# Fitting a nanobody to a SmpA/OmlA lipoprotein

A tyrosine stands on a strand of the target, a SmpA/OmlA domain-containing lipoprotein from Thalassospira, with a leucine, a phenylalanine and an arginine nearby. A nanobody covers this site, and a script varies it, always building on the running best. Every structure and outcome here is a prediction, and no binding has been measured.

Target: MPPHVKAIIAPLLAILLISCDDGTGYYREKINELVPIGTTEQVTLEEVTGIGWIYTYDPLDNSYLVYDPKQNENTFVRVGIKIYLDDQRKVKNINIRSFANFM

Starting nanobody: EVQLVESGGGLVQPGGSLRLSCVGSGRLSSIDGLGWYRQAPGQEPEFLARIFPNGQTLYADSVKGRFTISRDLAKSTVYLQMDYLKPEDTAVYYCNALLLRYGEEAWGQGTQVTVSS

Predicted complex (target, then binder):
Amino acid sequence: MPPHVKAIIAPLLAILLISCDDGTGYYREKINELVPIGTTEQVTLEEVTGIGWIYTYDPLDNSYLVYDPKQNENTFVRVGIKIYLDDQRKVKNINIRSFANFM
Amino acid sequence: EVQLVESGGGLVQPGGSLRLSCVGSGRLSSIDGLGWYRQAPGQEPEFLARIFPNGQTLYADSVKGRFTISRDLAKSTVYLQMDYLKPEDTAVYYCNALLLRYGEEAWGQGTQVTVSS
Repeated sequence: MPPHVKAIIAPLLAILLISCDDGTGYYREKINELVPIGTTEQVTLEEVTGIGWIYTYDPLDNSYLVYDPKQNENTFVRVGIKIYLDDQRKVKNINIRSFANFM
Repeated sequence: EVQLVESGGGLVQPGGSLRLSCVGSGRLSSIDGLGWYRQAPGQEPEFLARIFPNGQTLYADSVKGRFTISRDLAKSTVYLQMDYLKPEDTAVYYCNALLLRYGEEAWGQGTQVTVSS
């Protein structure tokens, strides 16, 4: 749904937002199943690579950027996953977002 | 932030080979994947190949076995080796970079490949 729909009609937009899928639902369900809060770094990376996803470590915030490469067939929407670690290198938070890109 | 420039396109006969280059500049450490797409007139863009920071590669089924993606990190360059070219491979070829931590992608200007007898 384009961002300008928010400015058109608030009540209708609220109904549409309840039913809209921003592309993150599958990824949220999948990552929560594989990598619950408290999962160790090693198990996290094993689970992610075990389903064919890739990762890159970000030392600035002690996180892993995780990406499902099957998304390459979609030129318009991407989903990124950031898995944050605590001081004991266990999962403390997971952030999932989608973003649009137009060629 | 990141600029990509493709080169190496041209006219080639069916069955021939061509190597495309994509030179990157800017914040290259921010790149989470480098890839190639193509678009023929009147068609939707088509994903071809991608290489990830860990060296893992991915290919579309339509080009698997004929196209090879590679990189030269010292030259900040990604390549697409295209073998056994067919008239159906005629398109503009685009280089693409994923900048996932910024929610962005970068695209080059494209290079024309024409396969014709």

Residues are numbered sequentially along each chain, not by an antibody scheme. Substitutions are always in the binder.

## CDR3 and the surface around target Tyr67

Leu100 in CDR3 rests on target Leu65, Tyr67 and Phe99, so what follows from Leu100 to Met? The variant ranks lower. Methionine keeps Leu65 and Phe99 but trades Tyr67 for Gly80, suggesting that an unbranched chain fills this hydrophobic patch less well.

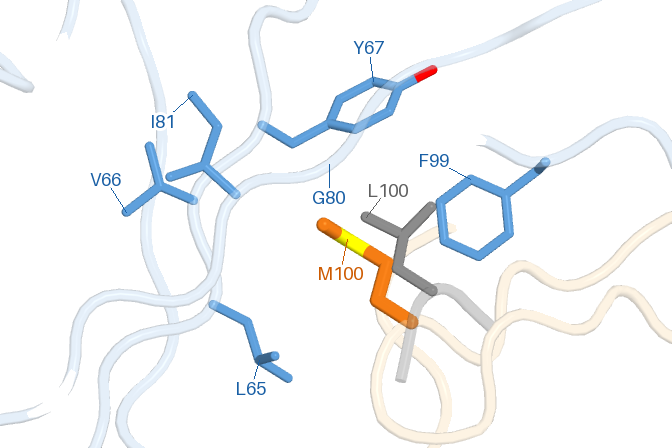
Leu100 to Met near target Leu65, Tyr67 and Phe99, with the old side chain gray, the new one orange and target residues blue. Here and below, any dashes link polar atoms that lie close in one sampled model; the description keeps to bonds found in a majority of the models.

Arg50 in CDR2 hydrogen-bonds to target Asn72 and lies near the like-charged Arg78. What if Arg50 to Gly is combined with Leu100 to Gly? The result is far inferior by the score, and the binder has no reliable placement. Losing two side chains probably removes too much support, though their shares cannot be separated.

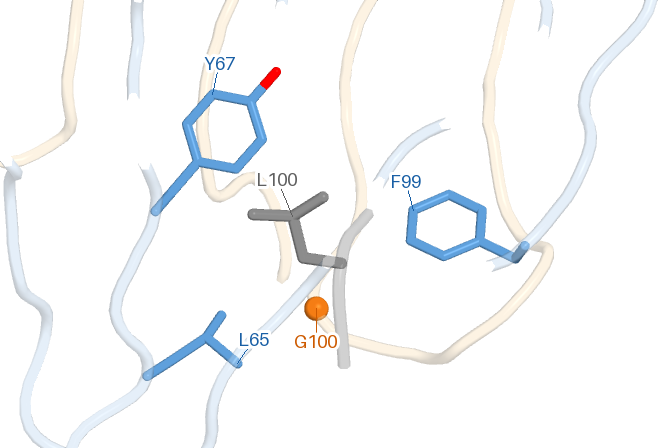
Leu100 to Gly, overlaid on the earlier pose, with target Leu65, Tyr67 and Phe99.

How does Leu98 to Val fare, shortening a CDR3 residue that touches target Tyr67 and Arg78? It is predicted to destabilize the complex greatly. No dependable pose emerges, so the contacts offer no explanation.

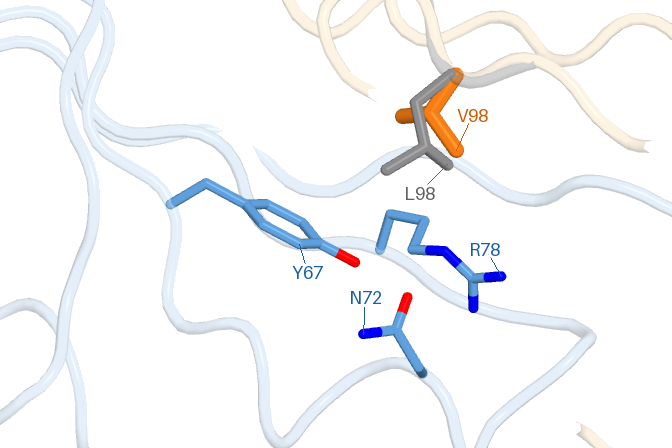
Leu98 to Val, overlaid on the earlier pose, with target Tyr67, Asn72 and Arg78.

Asp32 in CDR1 lies against target Leu65. What does Asp32 to Tyr do there? The modelled interface deteriorates. The ring meets Thr56 instead, and binder Glu105 loses its packing on target Arg78 and Asn101, so the added bulk may disturb the wider fit.

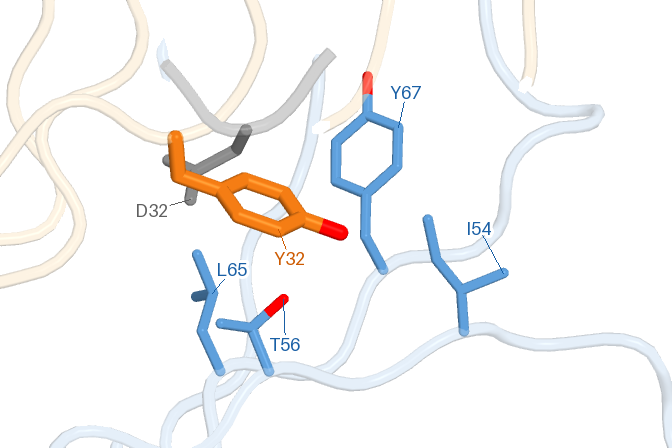
Asp32 to Tyr, with target Thr56, Leu65 and Tyr67.

## Along the CDR3 loop

Gly103 only grazes target Arg97 and Phe99. What comes of Gly103 to Trp? The substitution is computed to be favorable, and this variant becomes the running best. The indole lies against Gly80, Lys82, Asn95, Arg97 and Phe99, while the backbone of binder Arg101 gains a hydrogen bond to target Lys82. A broad ring probably suits the space over the glycine and the long stems of the basic side chains.

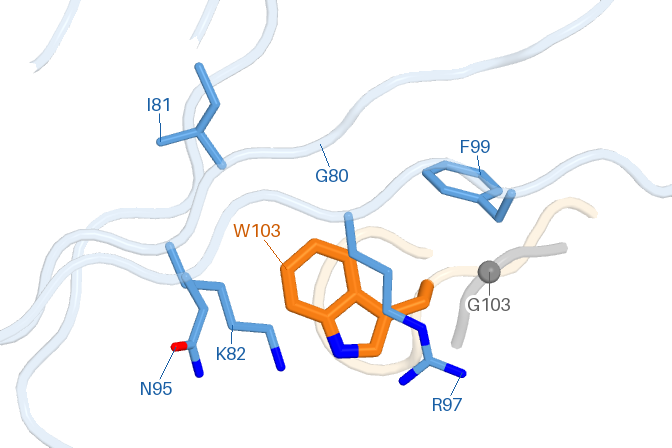
Gly103 to Trp, with target Gly80, Lys82, Asn95, Arg97 and Phe99.

Arg101 now also touches target Leu60 and forms a salt bridge with Asp58, while Leu100 retains its patch. What about Leu100 to Phe together with Arg101 to Val? The pair ranks much lower. Phenylalanine keeps the patch and reaches Arg78, but valine makes no lasting contact. The missing salt bridge is a plausible cost, although either substitution could contribute.

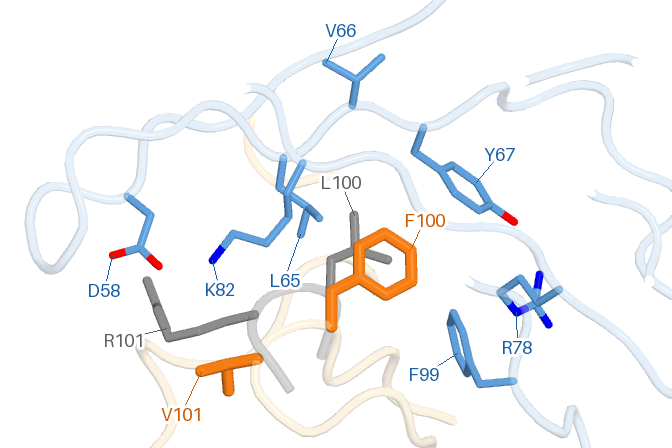
Leu100 to Phe and Arg101 to Val, with target Asp58, Leu65, Tyr67 and Phe99.

Asn54 in CDR2 has no stable partner. How does Asn54 to Phe perform alongside Leu100 to Gln, which puts an amide on the hydrophobic patch? The combination is computed to be unfavorable. Phe54 merely brushes target Tyr55. Gln100 hydrogen-bonds to the backbone of target Val66 and Ile81 but leaves Tyr67 and Phe99, an exchange that may not repay the lost packing.

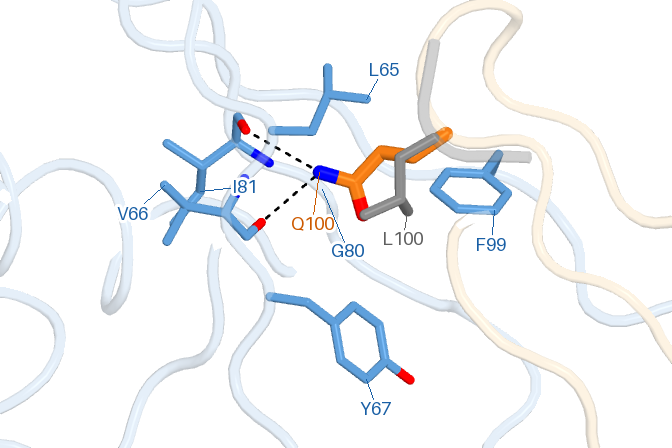
Leu100 to Gln, with target Val66, Tyr67, Ile81 and Phe99.

Leu98 currently rests on target Tyr67. What is the effect of Leu98 to Arg? The modelled interface deteriorates sharply. Arginine still touches the tyrosine but brings a positive charge close to target Arg78, making repulsion a likely cause.

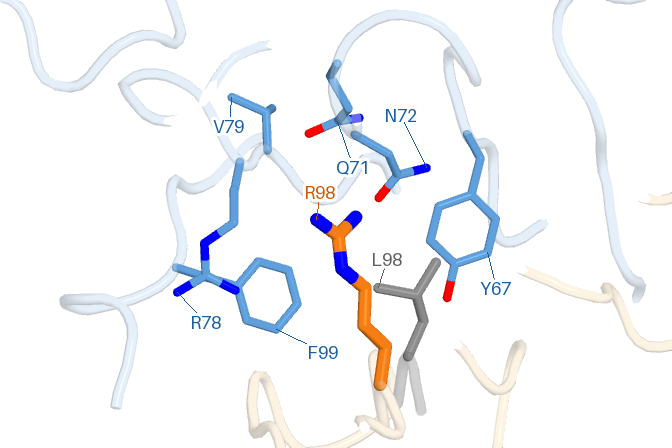
Leu98 to Arg, with target Tyr67, Arg78 and Phe99.

What happens when Leu98 to Lys, again beside target Tyr67, joins Glu104 to Asp, at a residue that hardly reaches target Phe99? This variant ranks far lower and cannot be placed with confidence. Repulsion from Arg78 would fit the arginine result, but there are no trustworthy contacts to confirm it, and Asp104 may also matter.

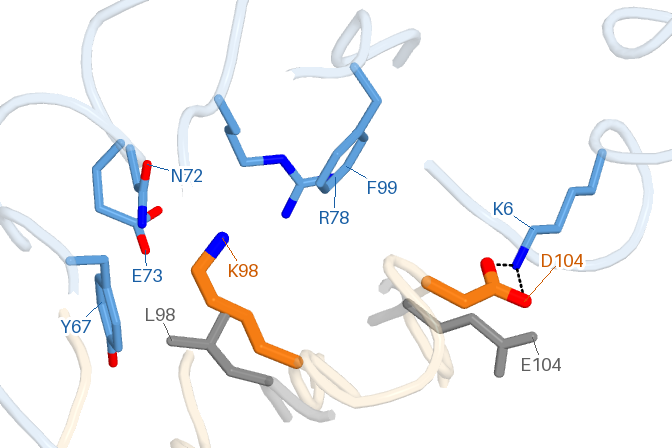
Leu98 to Lys and Glu104 to Asp, with target Tyr67, Arg78 and Phe99.

## CDR1, CDR2 and the adjoining leucines

Ile31 in CDR1 makes no consistent contact, whereas Phe52 in CDR2 sits on target Ile54, Tyr67 and Pro69. Where do Ile31 to Leu and Phe52 to Tyr lead? Together they are predicted to stabilize the complex, and both enter the running best. Leu31 reaches target Asp58 and Leu65, and Tyr52 preserves the ring packing while adding a hydrogen bond to Glu73. Either could account for the gain.

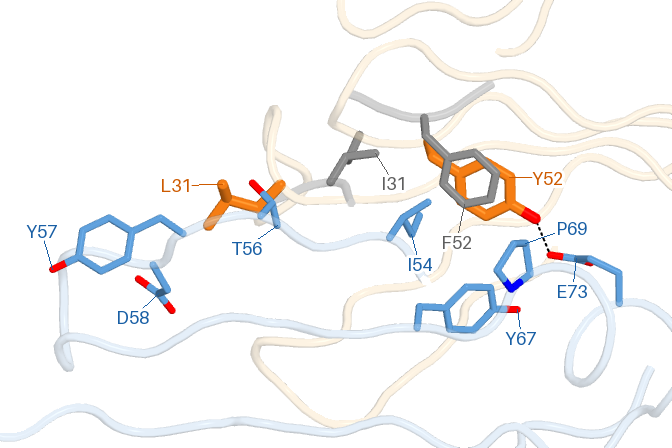
Ile31 to Leu and Phe52 to Tyr, with target Ile54, Asp58, Tyr67, Pro69 and Glu73.

Arg50 now forms a salt bridge with target Glu73, and Leu98 touches target Tyr67 and Arg78. How do Arg50 to Lys and Leu98 to Pro compare? They are inferior by the score. Lysine keeps the salt bridge without the accompanying packing, proline loses Tyr67, and binder Tyr52 loses its hydrogen bond. The cost may be spread across these losses.

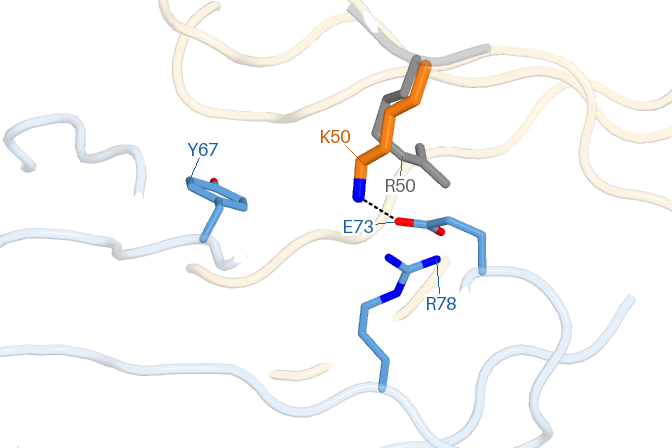
Arg50 to Lys, with target Tyr67, Glu73 and Arg78.

What does Leu100 to Lys make of the patch formed by target Leu65, Tyr67 and Phe99? It is computed to be strongly unfavorable. Lysine turns to Thr56 and the backbone of Tyr57, the pose shifts, and binder Leu31 loses its packing. The patch apparently accommodates a charge poorly.

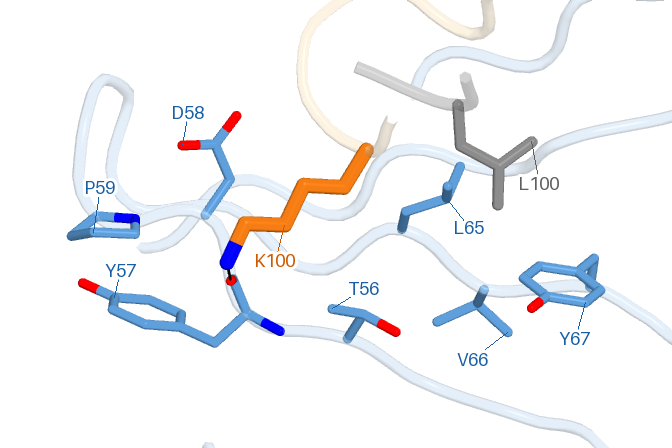
Leu100 to Lys, with target Thr56, Tyr57, Leu65 and Tyr67.

Leu58 in CDR2 touches target Pro69 and Glu73. Does Leu58 to Ile, which moves the branch point, make a difference? The variant ranks higher and takes over as the running best. Isoleucine keeps only Pro69, and Tyr52 loses its hydrogen bond, but binder Pro53 and the Leu31 backbone engage target Tyr67, and binder Gln56 meets target Ile54. The benefit may therefore come indirectly, from how the loops settle.

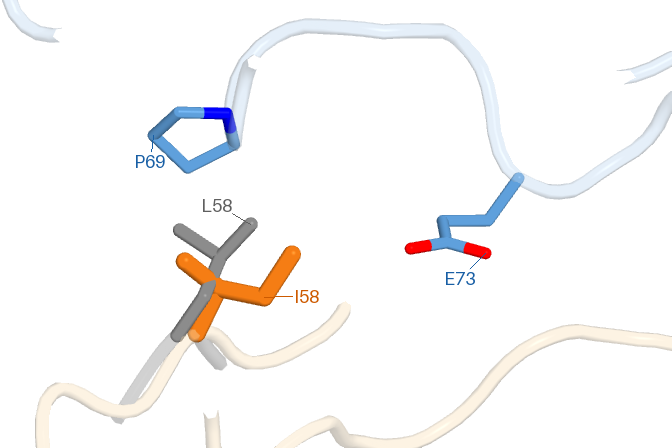
Leu58 to Ile, with target Pro69 and Glu73.

With Leu98 now touching target Tyr67, Arg78 and Phe99, how does Leu98 to Val fare in this setting? The ranking is essentially unchanged, and leucine stays. Valine gives up Phe99, while the backbone of binder Gly33 gains a hydrogen bond to target Tyr67. Support acquired elsewhere may let this design tolerate a substitution that was very costly at the start.

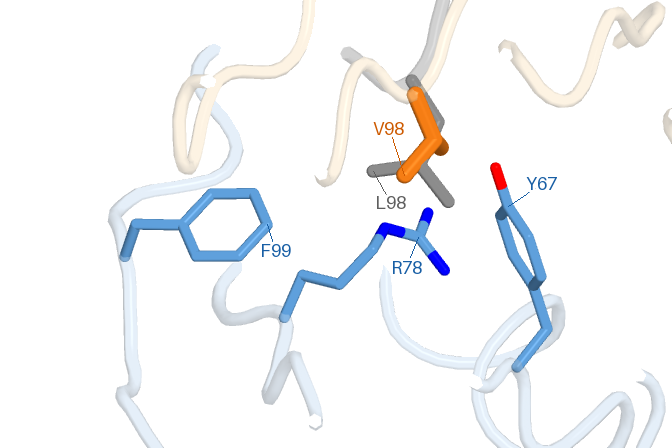
Leu98 to Val, with target Tyr67, Arg78 and Phe99.

Pro53 lies on target Thr56 and Tyr67, and Glu104 still just skims target Phe99. What results from Pro53 to Arg with Glu104 to Ser? The pair is predicted to destabilize the complex markedly. Arginine hydrogen-bonds to Thr56 but leaves Tyr67, binder Leu31 and Gln56 lose contacts, and serine remains peripheral. Proline may help hold the loop in shape, though this pair does not isolate its role.

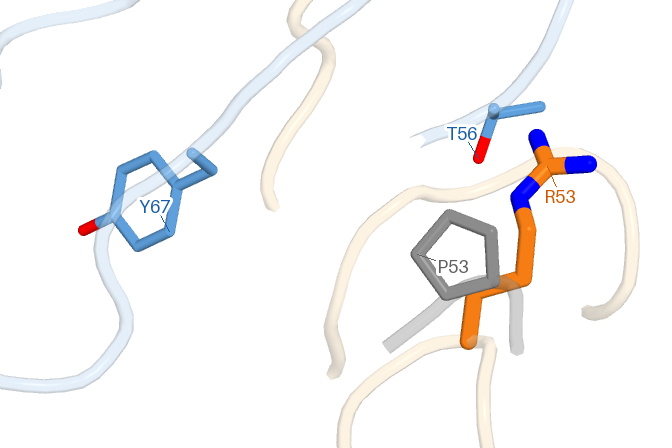
Pro53 to Arg, with target Thr56 and Tyr67.

## CDR3 across the target's strands

Arg101 pairs with target Asp58 and leans on Leu60. What changes with Arg101 to Gln? The modelled interface deteriorates. Glutamine hydrogen-bonds to Asp58 and keeps the backbone bond to Lys82, but the salt bridge and the Leu60 contact disappear. As with valine, the result suggests that arginine's charge and reach are useful.

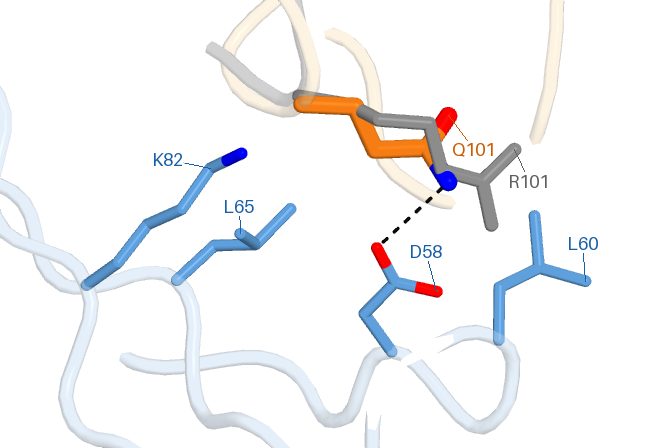
Arg101 to Gln, with target Asp58, Leu60 and Lys82.

Glu105 forms a salt bridge with target Arg78 and touches Phe99 and Asn101, while Asn54 barely meets target Ile54. How do Asn54 to Phe and Glu105 to Tyr work together? They rank lower. Phe54 stays marginal, and Tyr105 retains the packing and hydrogen-bonds to target Tyr67. Losing the charge pair may outweigh that bond, but neither substitution is tested alone.

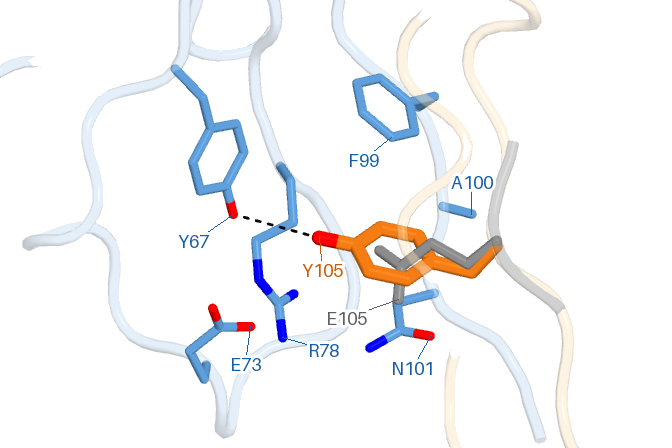
Glu105 to Tyr, with target Tyr67, Arg78, Phe99 and Asn101.

Leu100 now nestles among target Leu65, Val66, Tyr67, Gly80 and Phe99. What does Leu100 to Phe do by itself? It is inferior by the score. The ring misses Val66 and Gly80, and binder Leu31 and Pro53 lose their contacts with target Tyr67. Shape seems to matter here as well as hydrophobicity.

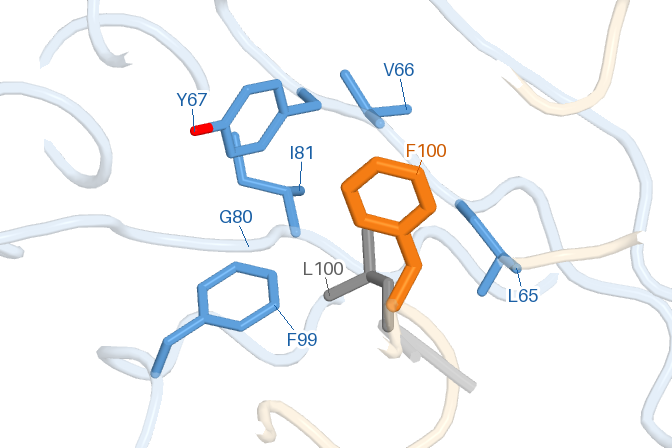
Leu100 to Phe, with target Leu65, Val66, Tyr67, Gly80 and Phe99.

## What the target wants

The best design carries Ile31 to Leu, Phe52 to Tyr, Leu58 to Ile and Gly103 to Trp. It ranks far above the start, and its interface is predicted with confidence.

Final nanobody: EVQLVESGGGLVQPGGSLRLSCVGSGRLSSLDGLGWYRQAPGQEPEFLARIYPNGQTIYADSVKGRFTISRDLAKSTVYLQMDYLKPEDTAVYYCNALLLRYWEEAWGQGTQVTVSS

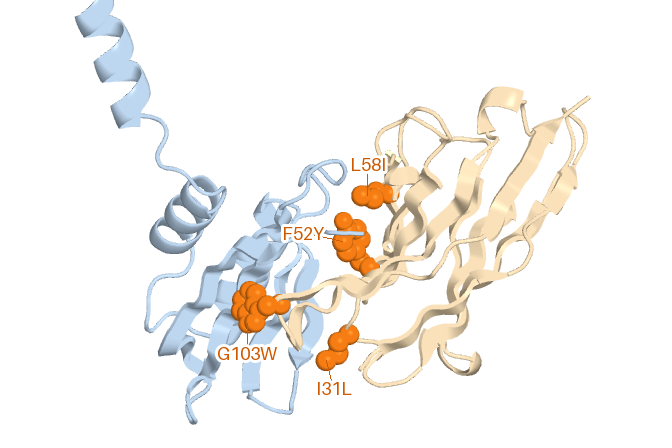
The final complex, with the target pale blue, the binder pale orange and the side chains that differ from the start as orange spheres.

The predictions favor close packing around target Tyr67. Binder position 100 prefers leucine to every alternative tried, and position 98 suits leucine, with valine tolerated only in the later design. Tryptophan at 103 covers the surface between target Gly80, Lys82 and Phe99. Isoleucine at 58 rests on target Pro69, while Leu31 and Tyr52, favored as a pair, join Pro53 around Tyr67.

Beside this packing, the predictions support complementary charges, with binder Arg101 facing target Asp58 and, less certainly, binder Glu105 facing target Arg78. They argue against positive charge at 98 or 100, tyrosine at 32, and giving up packing or a salt bridge for a new hydrogen bond.